The surface this minibinder covers on its target, a bacterial HIT domain-containing protein, runs from the N-terminal tail across a short, largely hydrophobic helix and onto the surrounding loops, where prolines mix with charged side chains.

The target's sequence is: MATVFSMIINGDIPGRFVWKDDTAVAFLTINPVTPGHVLVVPREEIDHWEQVDPSVFAHLTAVSQTIGTATRDAFDAPRMGLLIAGLEVPHLHIHVFPAHSLETFDLALAEKDPDPAALDDAAARIRAALRSAGHTEHVAD

The 66-residue starting binder is: DEEEIARDSVLFLLRQFYPDEDDIEIEKAEFDSDEDVFVIEARAGGKRMKFLVSPRGDPQAAKILR

Predicted starting complex, target first:
Amino acid sequence: MATVFSMIINGDIPGRFVWKDDTAVAFLTINPVTPGHVLVVPREEIDHWEQVDPSVFAHLTAVSQTIGTATRDAFDAPRMGLLIAGLEVPHLHIHVFPAHSLETFDLALAEKDPDPAALDDAAARIRAALRSAGHTEHVAD
Amino acid sequence: DEEEIARDSVLFLLRQFYPDEDDIEIEKAEFDSDEDVFVIEARAGGKRMKFLVSPRGDPQAAKILR
């Protein structure tokens, strides 16, 4: 058994990727708190964020910042949220999302059955913003 | 109930990953009390899959069966 995130990373089930590098990937969550909600995930199955190699965590943070900048512009958001919960899947993932209020940070209010076309649109907008920012080599098609 | 939540979570996950498939089906659901998870077997996209789902309805792990 692999985590559902490892299944996505390995291509065993589909993902809406916006970023790939040797250490990390990022893809749209299927349960967004707002449009543009992305998960930044290490390729290695590491459960607890406080136990990860500091260099890997620094890299994940840098990727999260890059995606957050592109996503804020693409969605004209007042803030970008950055959150680690870790209670859903035992695989480290950083939530990066447009934030409109403190209520946006409540993961329990995430959409359970979003329109797939809305997720496709969000992915396309983030990919375009990342390409415009000079990250074409990391953007997944 | 928790089983229904677990079944729905897998159904919704598969609908997101296979949005053009009409025959997404949950084939089996069973609670594993030793691991405190639901074991859900499902079919989508021409594949059979097994999911481990928390009692809260979070799909945590999976495996392709075919």

The binder's first helix lies against the target's Ile13, Pro14 and Ile30, while its fourth strand forms backbone hydrogen bonds with the target's Ala2 and Val4. Every structure and effect described here is a computed prediction, untested in the lab. Each variant is made from the reference, meaning the best design so far, and compared with it.

What happens on changing methionine 49 to tyrosine in the binder's third strand? Predicted affinity rises, and the variant becomes the reference. Methionine only grazes the target's Ile13, and tyrosine just brushes Ile13 and Asp12. The benefit may be indirect: amid other small shifts, the binder's Phe51 settles against target Ile13 and its Gln16 gains a hydrogen bond to target Arg16.

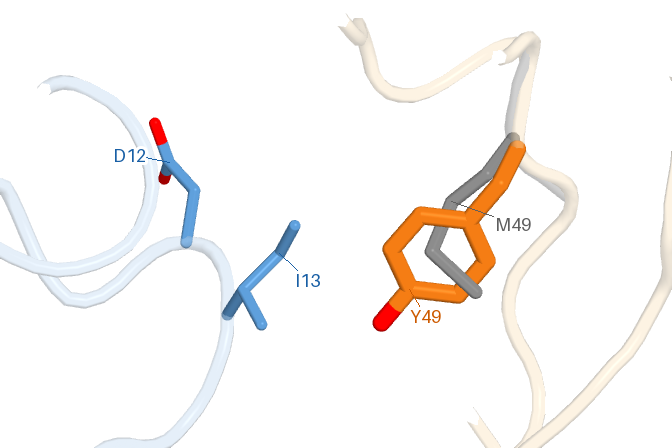
Methionine 49 to tyrosine beside Asp12 and Ile13, with the old side chain gray, the new one orange and target residues blue. The close-ups each come from a single predicted structure, whose polar contacts are dashed; the text goes by what most predictions agree on, which may be fewer bonds.

How does the first helix take a swap of glutamine 16 to lysine? It is predicted to weaken binding. Glutamine hydrogen-bonds to the target's Arg16 and Pro114 backbone, whereas lysine turns to Asn31 and the Lys112 backbone. The salt bridge between binder Arg15 and target Asp113 also goes. A long, positive side chain may disturb its neighbors here.

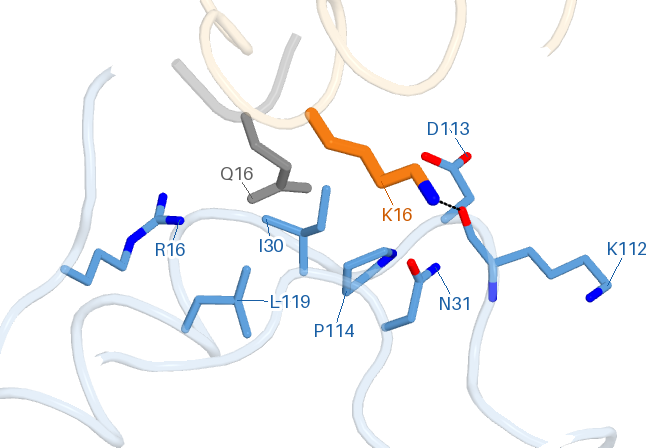
Glutamine 16 to lysine among target Arg16, Asn31, Lys112 and Pro114.

What about glutamine 16 to tryptophan, with alanine 61 to tryptophan and isoleucine 64 to lysine in the fourth strand? This variant is predicted to bind worse. Both tryptophans touch more of the target, Trp16 along Pro114 to Leu119 and Trp61 at the N-terminus, while Lys64 stays against target Asp12. Glutamine's hydrogen bonds and the binder's Arg15 salt bridge disappear, but no single swap can be blamed.

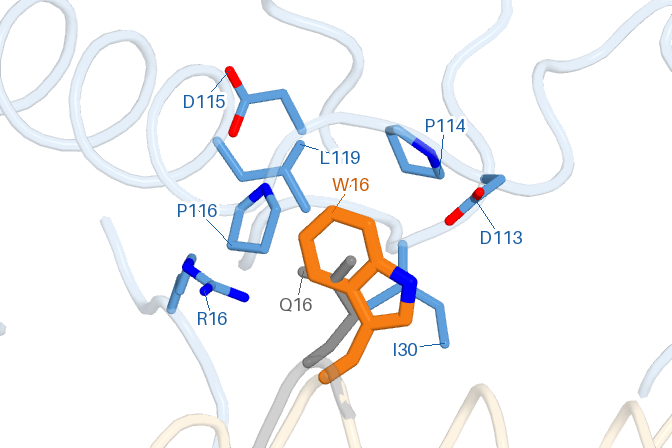
Glutamine 16 to tryptophan near target Arg16, Pro114, Pro116 and Leu119.

What comes of combining phenylalanine 51 to tryptophan, aspartate 58 to glutamate and isoleucine 64 to alanine? Predicted affinity falls sharply. In the third strand, Phe51 touches the target's Val4 and Ile13, but tryptophan keeps only Ile13. Ala64 gives up target Asp12 and scarcely reaches Met7, while loop residue 58 remains beside target Glu88. A poorer fit around the target's short helix is a plausible cause.

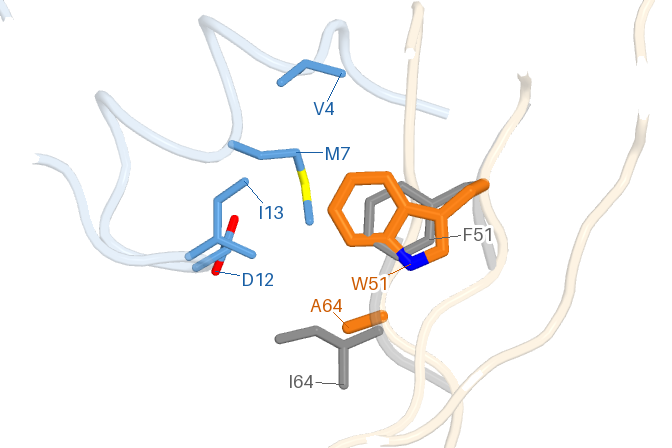
Phenylalanine 51 to tryptophan and isoleucine 64 to alanine, with target Val4, Met7, Asp12 and Ile13.

And proline 59 to alanine, in the loop before the fourth strand? The swap is predicted to weaken binding greatly. Either residue only skims the target's Val4 and Val89, so direct contacts don't explain it, though the binder's Arg15 salt bridge is lost. Proline restricts the backbone and may hold the following strand in position.

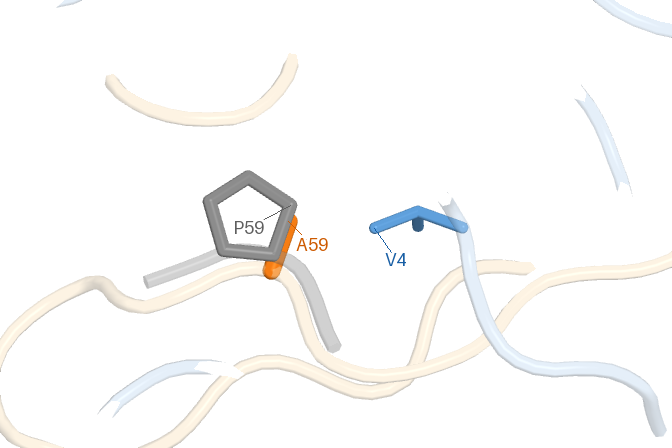
Proline 59 to alanine next to target Val4.

How does the binder fare with phenylalanine 17 to leucine, glutamine 60 to lysine and alanine 61 to isoleucine? It is predicted to bind far worse. In the reference, the helix's Phe17 rests on target Ile13 and Pro14, Gln60 hydrogen-bonds to the backbone of target Val4 and Glu88, and Ala61 meets target Met1. The variant cannot be placed reliably, so its contacts are unknown. Disturbing helix and strand together may be too much.

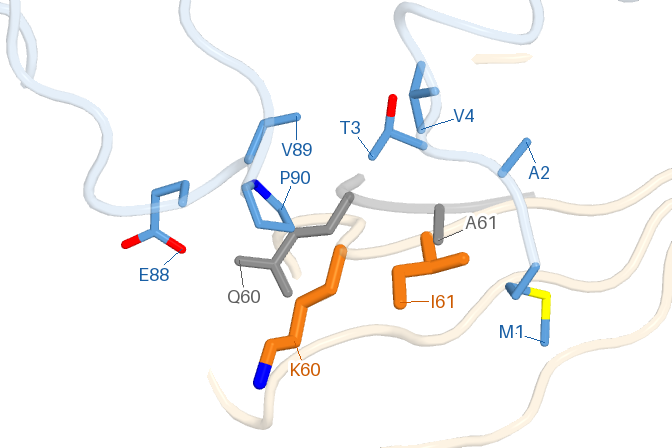
Glutamine 60 to lysine and alanine 61 to isoleucine, with target Met1, Val4, Glu88 and Pro90.

What does aspartate 58 to isoleucine do? It lowers predicted affinity, despite removing a negative charge beside the target's Glu88. Isoleucine keeps that contact and adds target Asn31. The cost may lie in the binder's helix, where Arg15 loses its salt bridge and Gln16 lets go of target Ile30 and the Pro114 backbone.

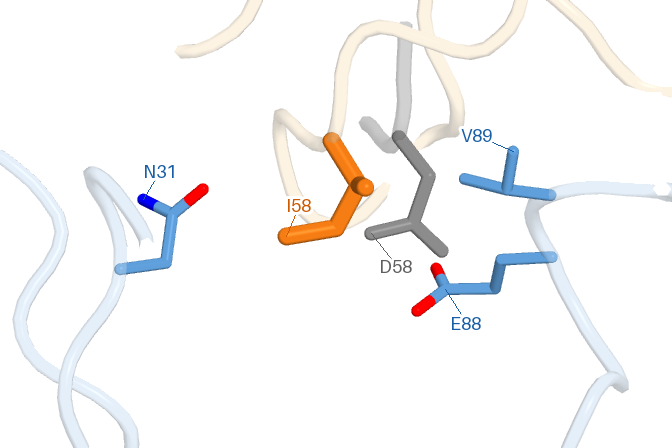
Aspartate 58 to isoleucine near target Asn31, Glu88 and Val89.

What if the fourth strand changes lysine 63 to valine? Binding is predicted to weaken. Both side chains lie against the target's Met1, leaving no clear local explanation, although the distant bridge from binder Arg15 to target Asp113 again drops out.

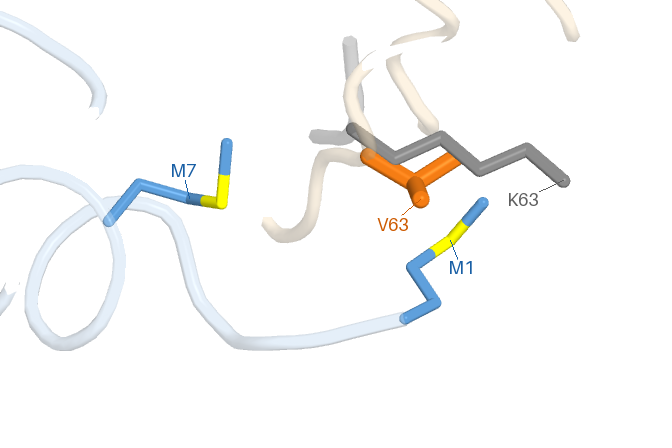
Lysine 63 to valine with target Met1 and Met7.

What follows from pairing phenylalanine 17 to tyrosine with aspartate 58 to isoleucine? The pair is predicted to strengthen binding, and both swaps enter the reference. Tyr17 keeps the target's Ile13 and Pro14 and also reaches Ile8, Gly15 and Ile30, while Ile58 stays by target Glu88. Since Ile58 alone is unfavorable, tyrosine probably supplies the gain by filling this hydrophobic patch more fully. The binder's Arg15 salt bridge vanishes here too, so it appears dispensable.

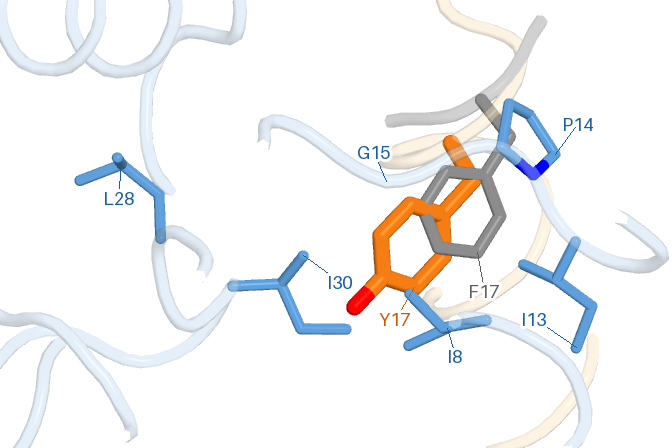
Phenylalanine 17 to tyrosine among target Ile8, Ile13, Pro14, Gly15 and Ile30.

How about three adjacent swaps, glutamine 16 to arginine, tyrosine 17 to aspartate and tyrosine 18 to phenylalanine? Predicted affinity drops steeply, and the binder shifts on the target. The new arginine sits near the target's own Arg16 and Arg127. Asp17 retains only target Pro14, which Phe18 no longer holds. Charge repulsion and the loss of a ring from the hydrophobic patch could both contribute.

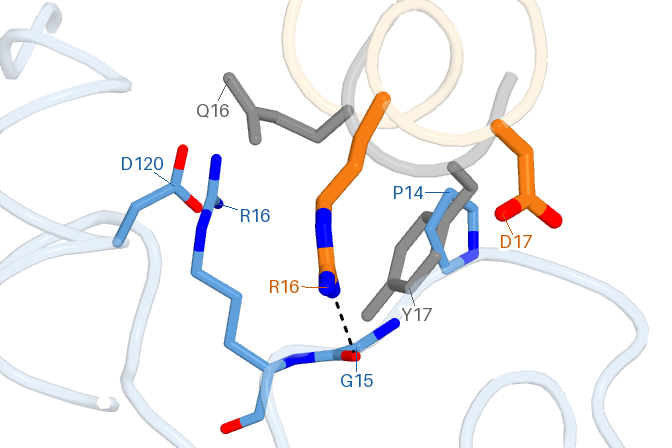
Glutamine 16 to arginine and tyrosine 17 to aspartate near target Pro14, Gly15 and Arg16, with the old binder overlaid on the new pose.

What is the effect of phenylalanine 12 to arginine, leucine 13 to phenylalanine and alanine 61 to arginine? This variant is predicted to bind better and takes over as the reference. In the helix, Arg12 touches target Asp113 where phenylalanine had no stable partner, and Phe13 extends leucine's contact with target Ile30 to Val4 and Ile13. Where alanine met only target Met1, Arg61 lies along Met1 to Thr3, hydrogen-bonds to the Met1 backbone and forms a salt bridge with target Glu45. Fuller packing and complementary charge may both help, but their shares cannot be separated.

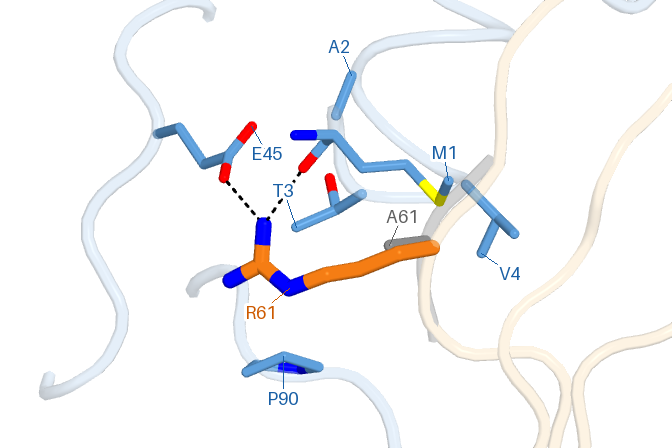
Alanine 61 to arginine with target Met1, Ala2, Thr3 and Glu45.

Where does lysine 50 to glutamine, in the third strand, leave things? Predicted affinity is about the same, and the reference stands. Both residues lean on the target's Met1, a contact that apparently needs no charge.

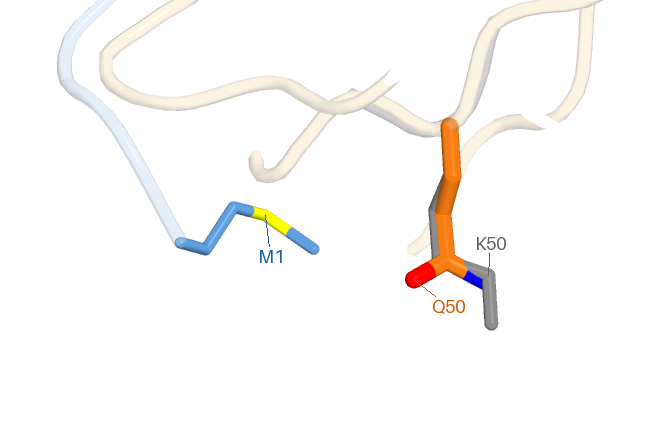
Lysine 50 to glutamine beside target Met1.

What about glutamate 25 to arginine together with lysine 63 to arginine? Predicted binding hardly moves, so neither is kept. Position 25, in the first strand, has no lasting target contact either way, and Arg63 preserves lysine's charge and its contact with target Met1.

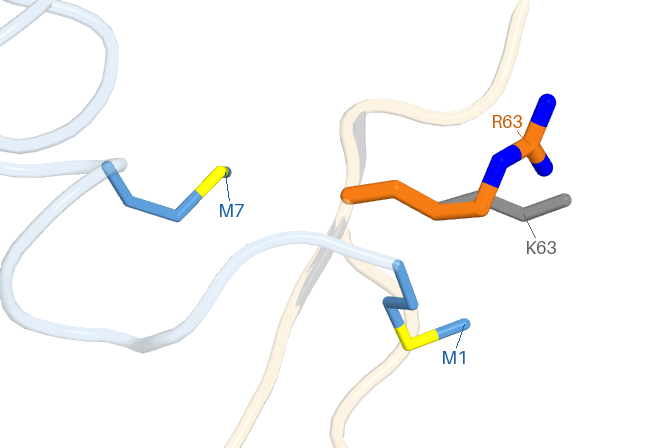
Lysine 63 to arginine near target Met1 and Met7.

How do proline 19 to threonine and tyrosine 49 to serine play out? Together they are predicted to weaken binding severely. Loop residue Pro19 rests on the target's Pro116, and Tyr49 by now lies against target Met7 and Ile13 and hydrogen-bonds to the Asp12 backbone. Neither small polar replacement holds the target steadily, and nearby helix contacts loosen, suggesting that the old rings support the wider interface.

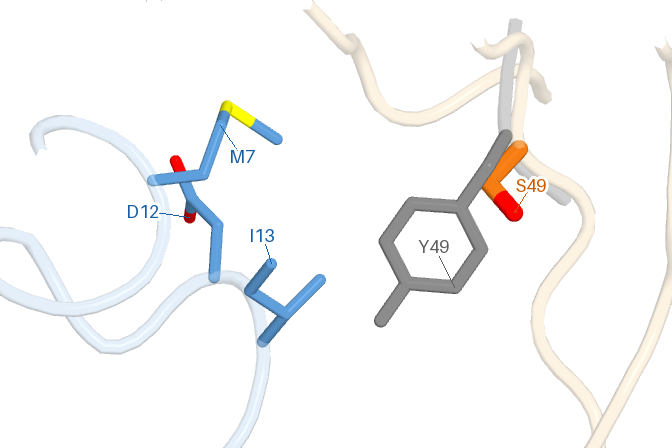
Tyrosine 49 to serine with target Met7, Asp12 and Ile13.

What happens with isoleucine 5 to threonine, tyrosine 18 to methionine and lysine 63 to arginine? The variant is predicted to bind about as well as the reference, which stays. Helix position 5 makes no steady target contact in either form, while Met18 and Arg63 keep their predecessors' partners, target Pro14 and Met1 respectively.

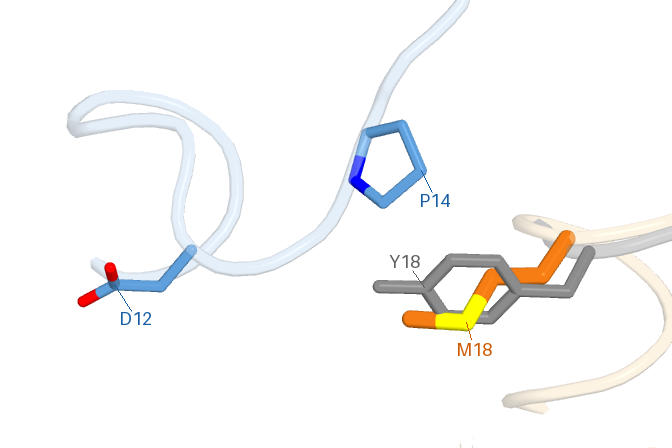
Tyrosine 18 to methionine near target Asp12 and Pro14.

And phenylalanine 51 to tyrosine, leucine 52 to phenylalanine and isoleucine 64 to valine? Predicted affinity falls a long way. Tyr51 still meets target Val4 and Ile13, and Phe52 still meets target Met1, but Val64 loses target Met7. The binder's Lys50 also leaves Met1, and Arg61 loses its hydrogen bond there. A hydroxyl in hydrophobic surroundings, crowding at the N-terminus and valine's shorter reach are all possible causes.

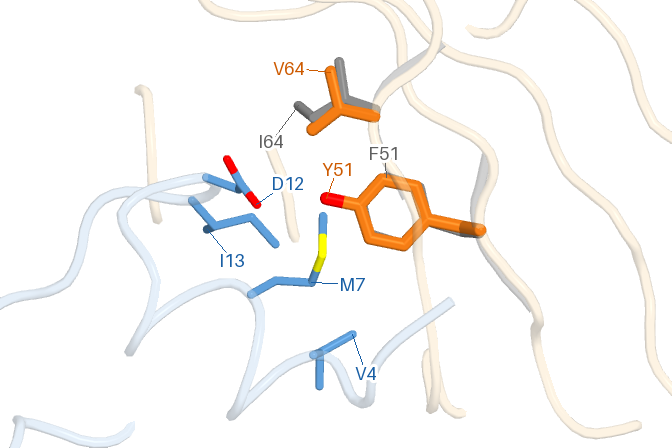
Phenylalanine 51 to tyrosine and isoleucine 64 to valine, with target Val4, Met7, Asp12 and Ile13.

What does tyrosine 18 to methionine do alone? It leaves predicted affinity essentially level and is not adopted. Methionine takes over this loop's contact with target Pro14, although binder Tyr17 loses its own. A ring seems optional at position 18.

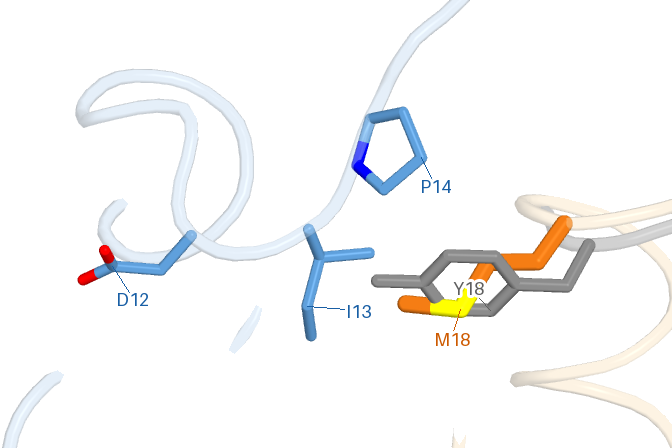
Tyrosine 18 to methionine beside target Asp12, Ile13 and Pro14.

What results from glutamine 16 to glycine plus lysine 63 to arginine? Predicted binding is little changed, and the reference remains. Glycine keeps the backbone hydrogen bond to target Arg16 but sheds glutamine's contacts with Ile30, Asp113 and Pro114, while Arg63 still touches target Met1. The glutamine side chain may therefore contribute less than its contacts suggest.

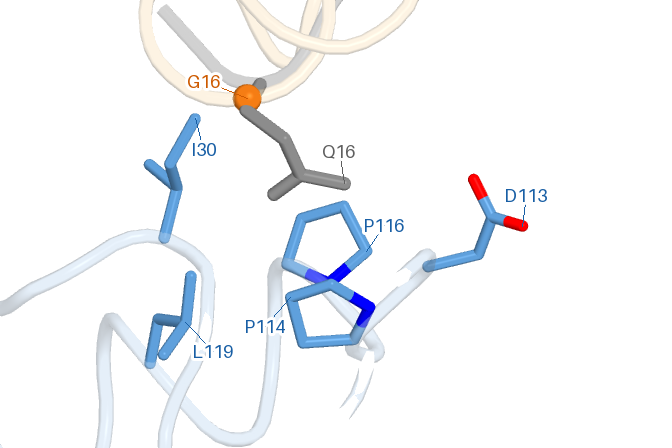
Glutamine 16 to glycine with target Ile30, Asp113 and Pro114.

The best design overall carries Arg12, Phe13, Tyr17, Tyr49, Ile58 and Arg61. It has a confidently modelled interface and is predicted to bind far better than the starting binder.

Its sequence is: DEEEIARDSVLRFLRQYYPDEDDIEIEKAEFDSDEDVFVIEARAGGKRYKFLVSPRGIPQRAKILR

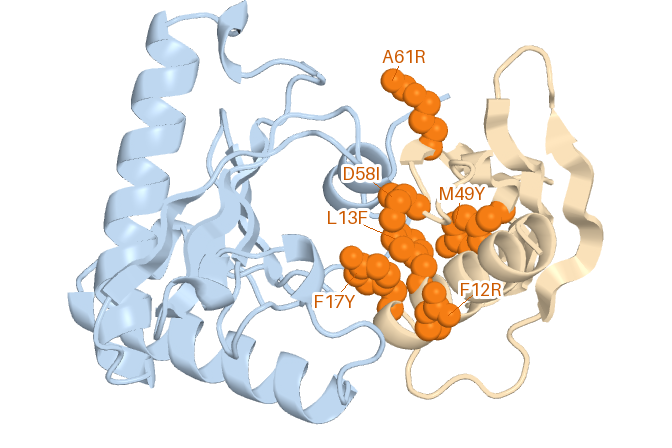
The final complex, with the target pale blue, the binder pale orange and side chains that differ from the start as orange spheres.

The predictions favor a binder that covers the target's Val4, Met7, Ile8, Ile13 and Ile30 with aromatic rings: tyrosines at 17 and 49, and phenylalanines at 13 and 51. The case for the tyrosines is clearest, since the other two positions change only in combination. Along the target's N-terminus, the favored arrangement has backbone pairing through binder Gln60 and Ala62, proline at 59, an arginine at 61 reaching target Glu45, lysine or arginine at 63, and isoleucine at 64. Binder Pro19 covers target Pro116 at another edge.

Binder positions 5, 18, 25 and 50 tolerate the swaps tried, and position 16 appears to manage without a side chain. The predictions argue against lysine at 16, alanine at 59 and valine at 63, and Ile58 is unfavorable by itself. With less certainty about individual swaps, they also discourage arginine or tryptophan at 16, removing the rings at 17, 19 or 49, enlarging Phe51 and shortening Ile64.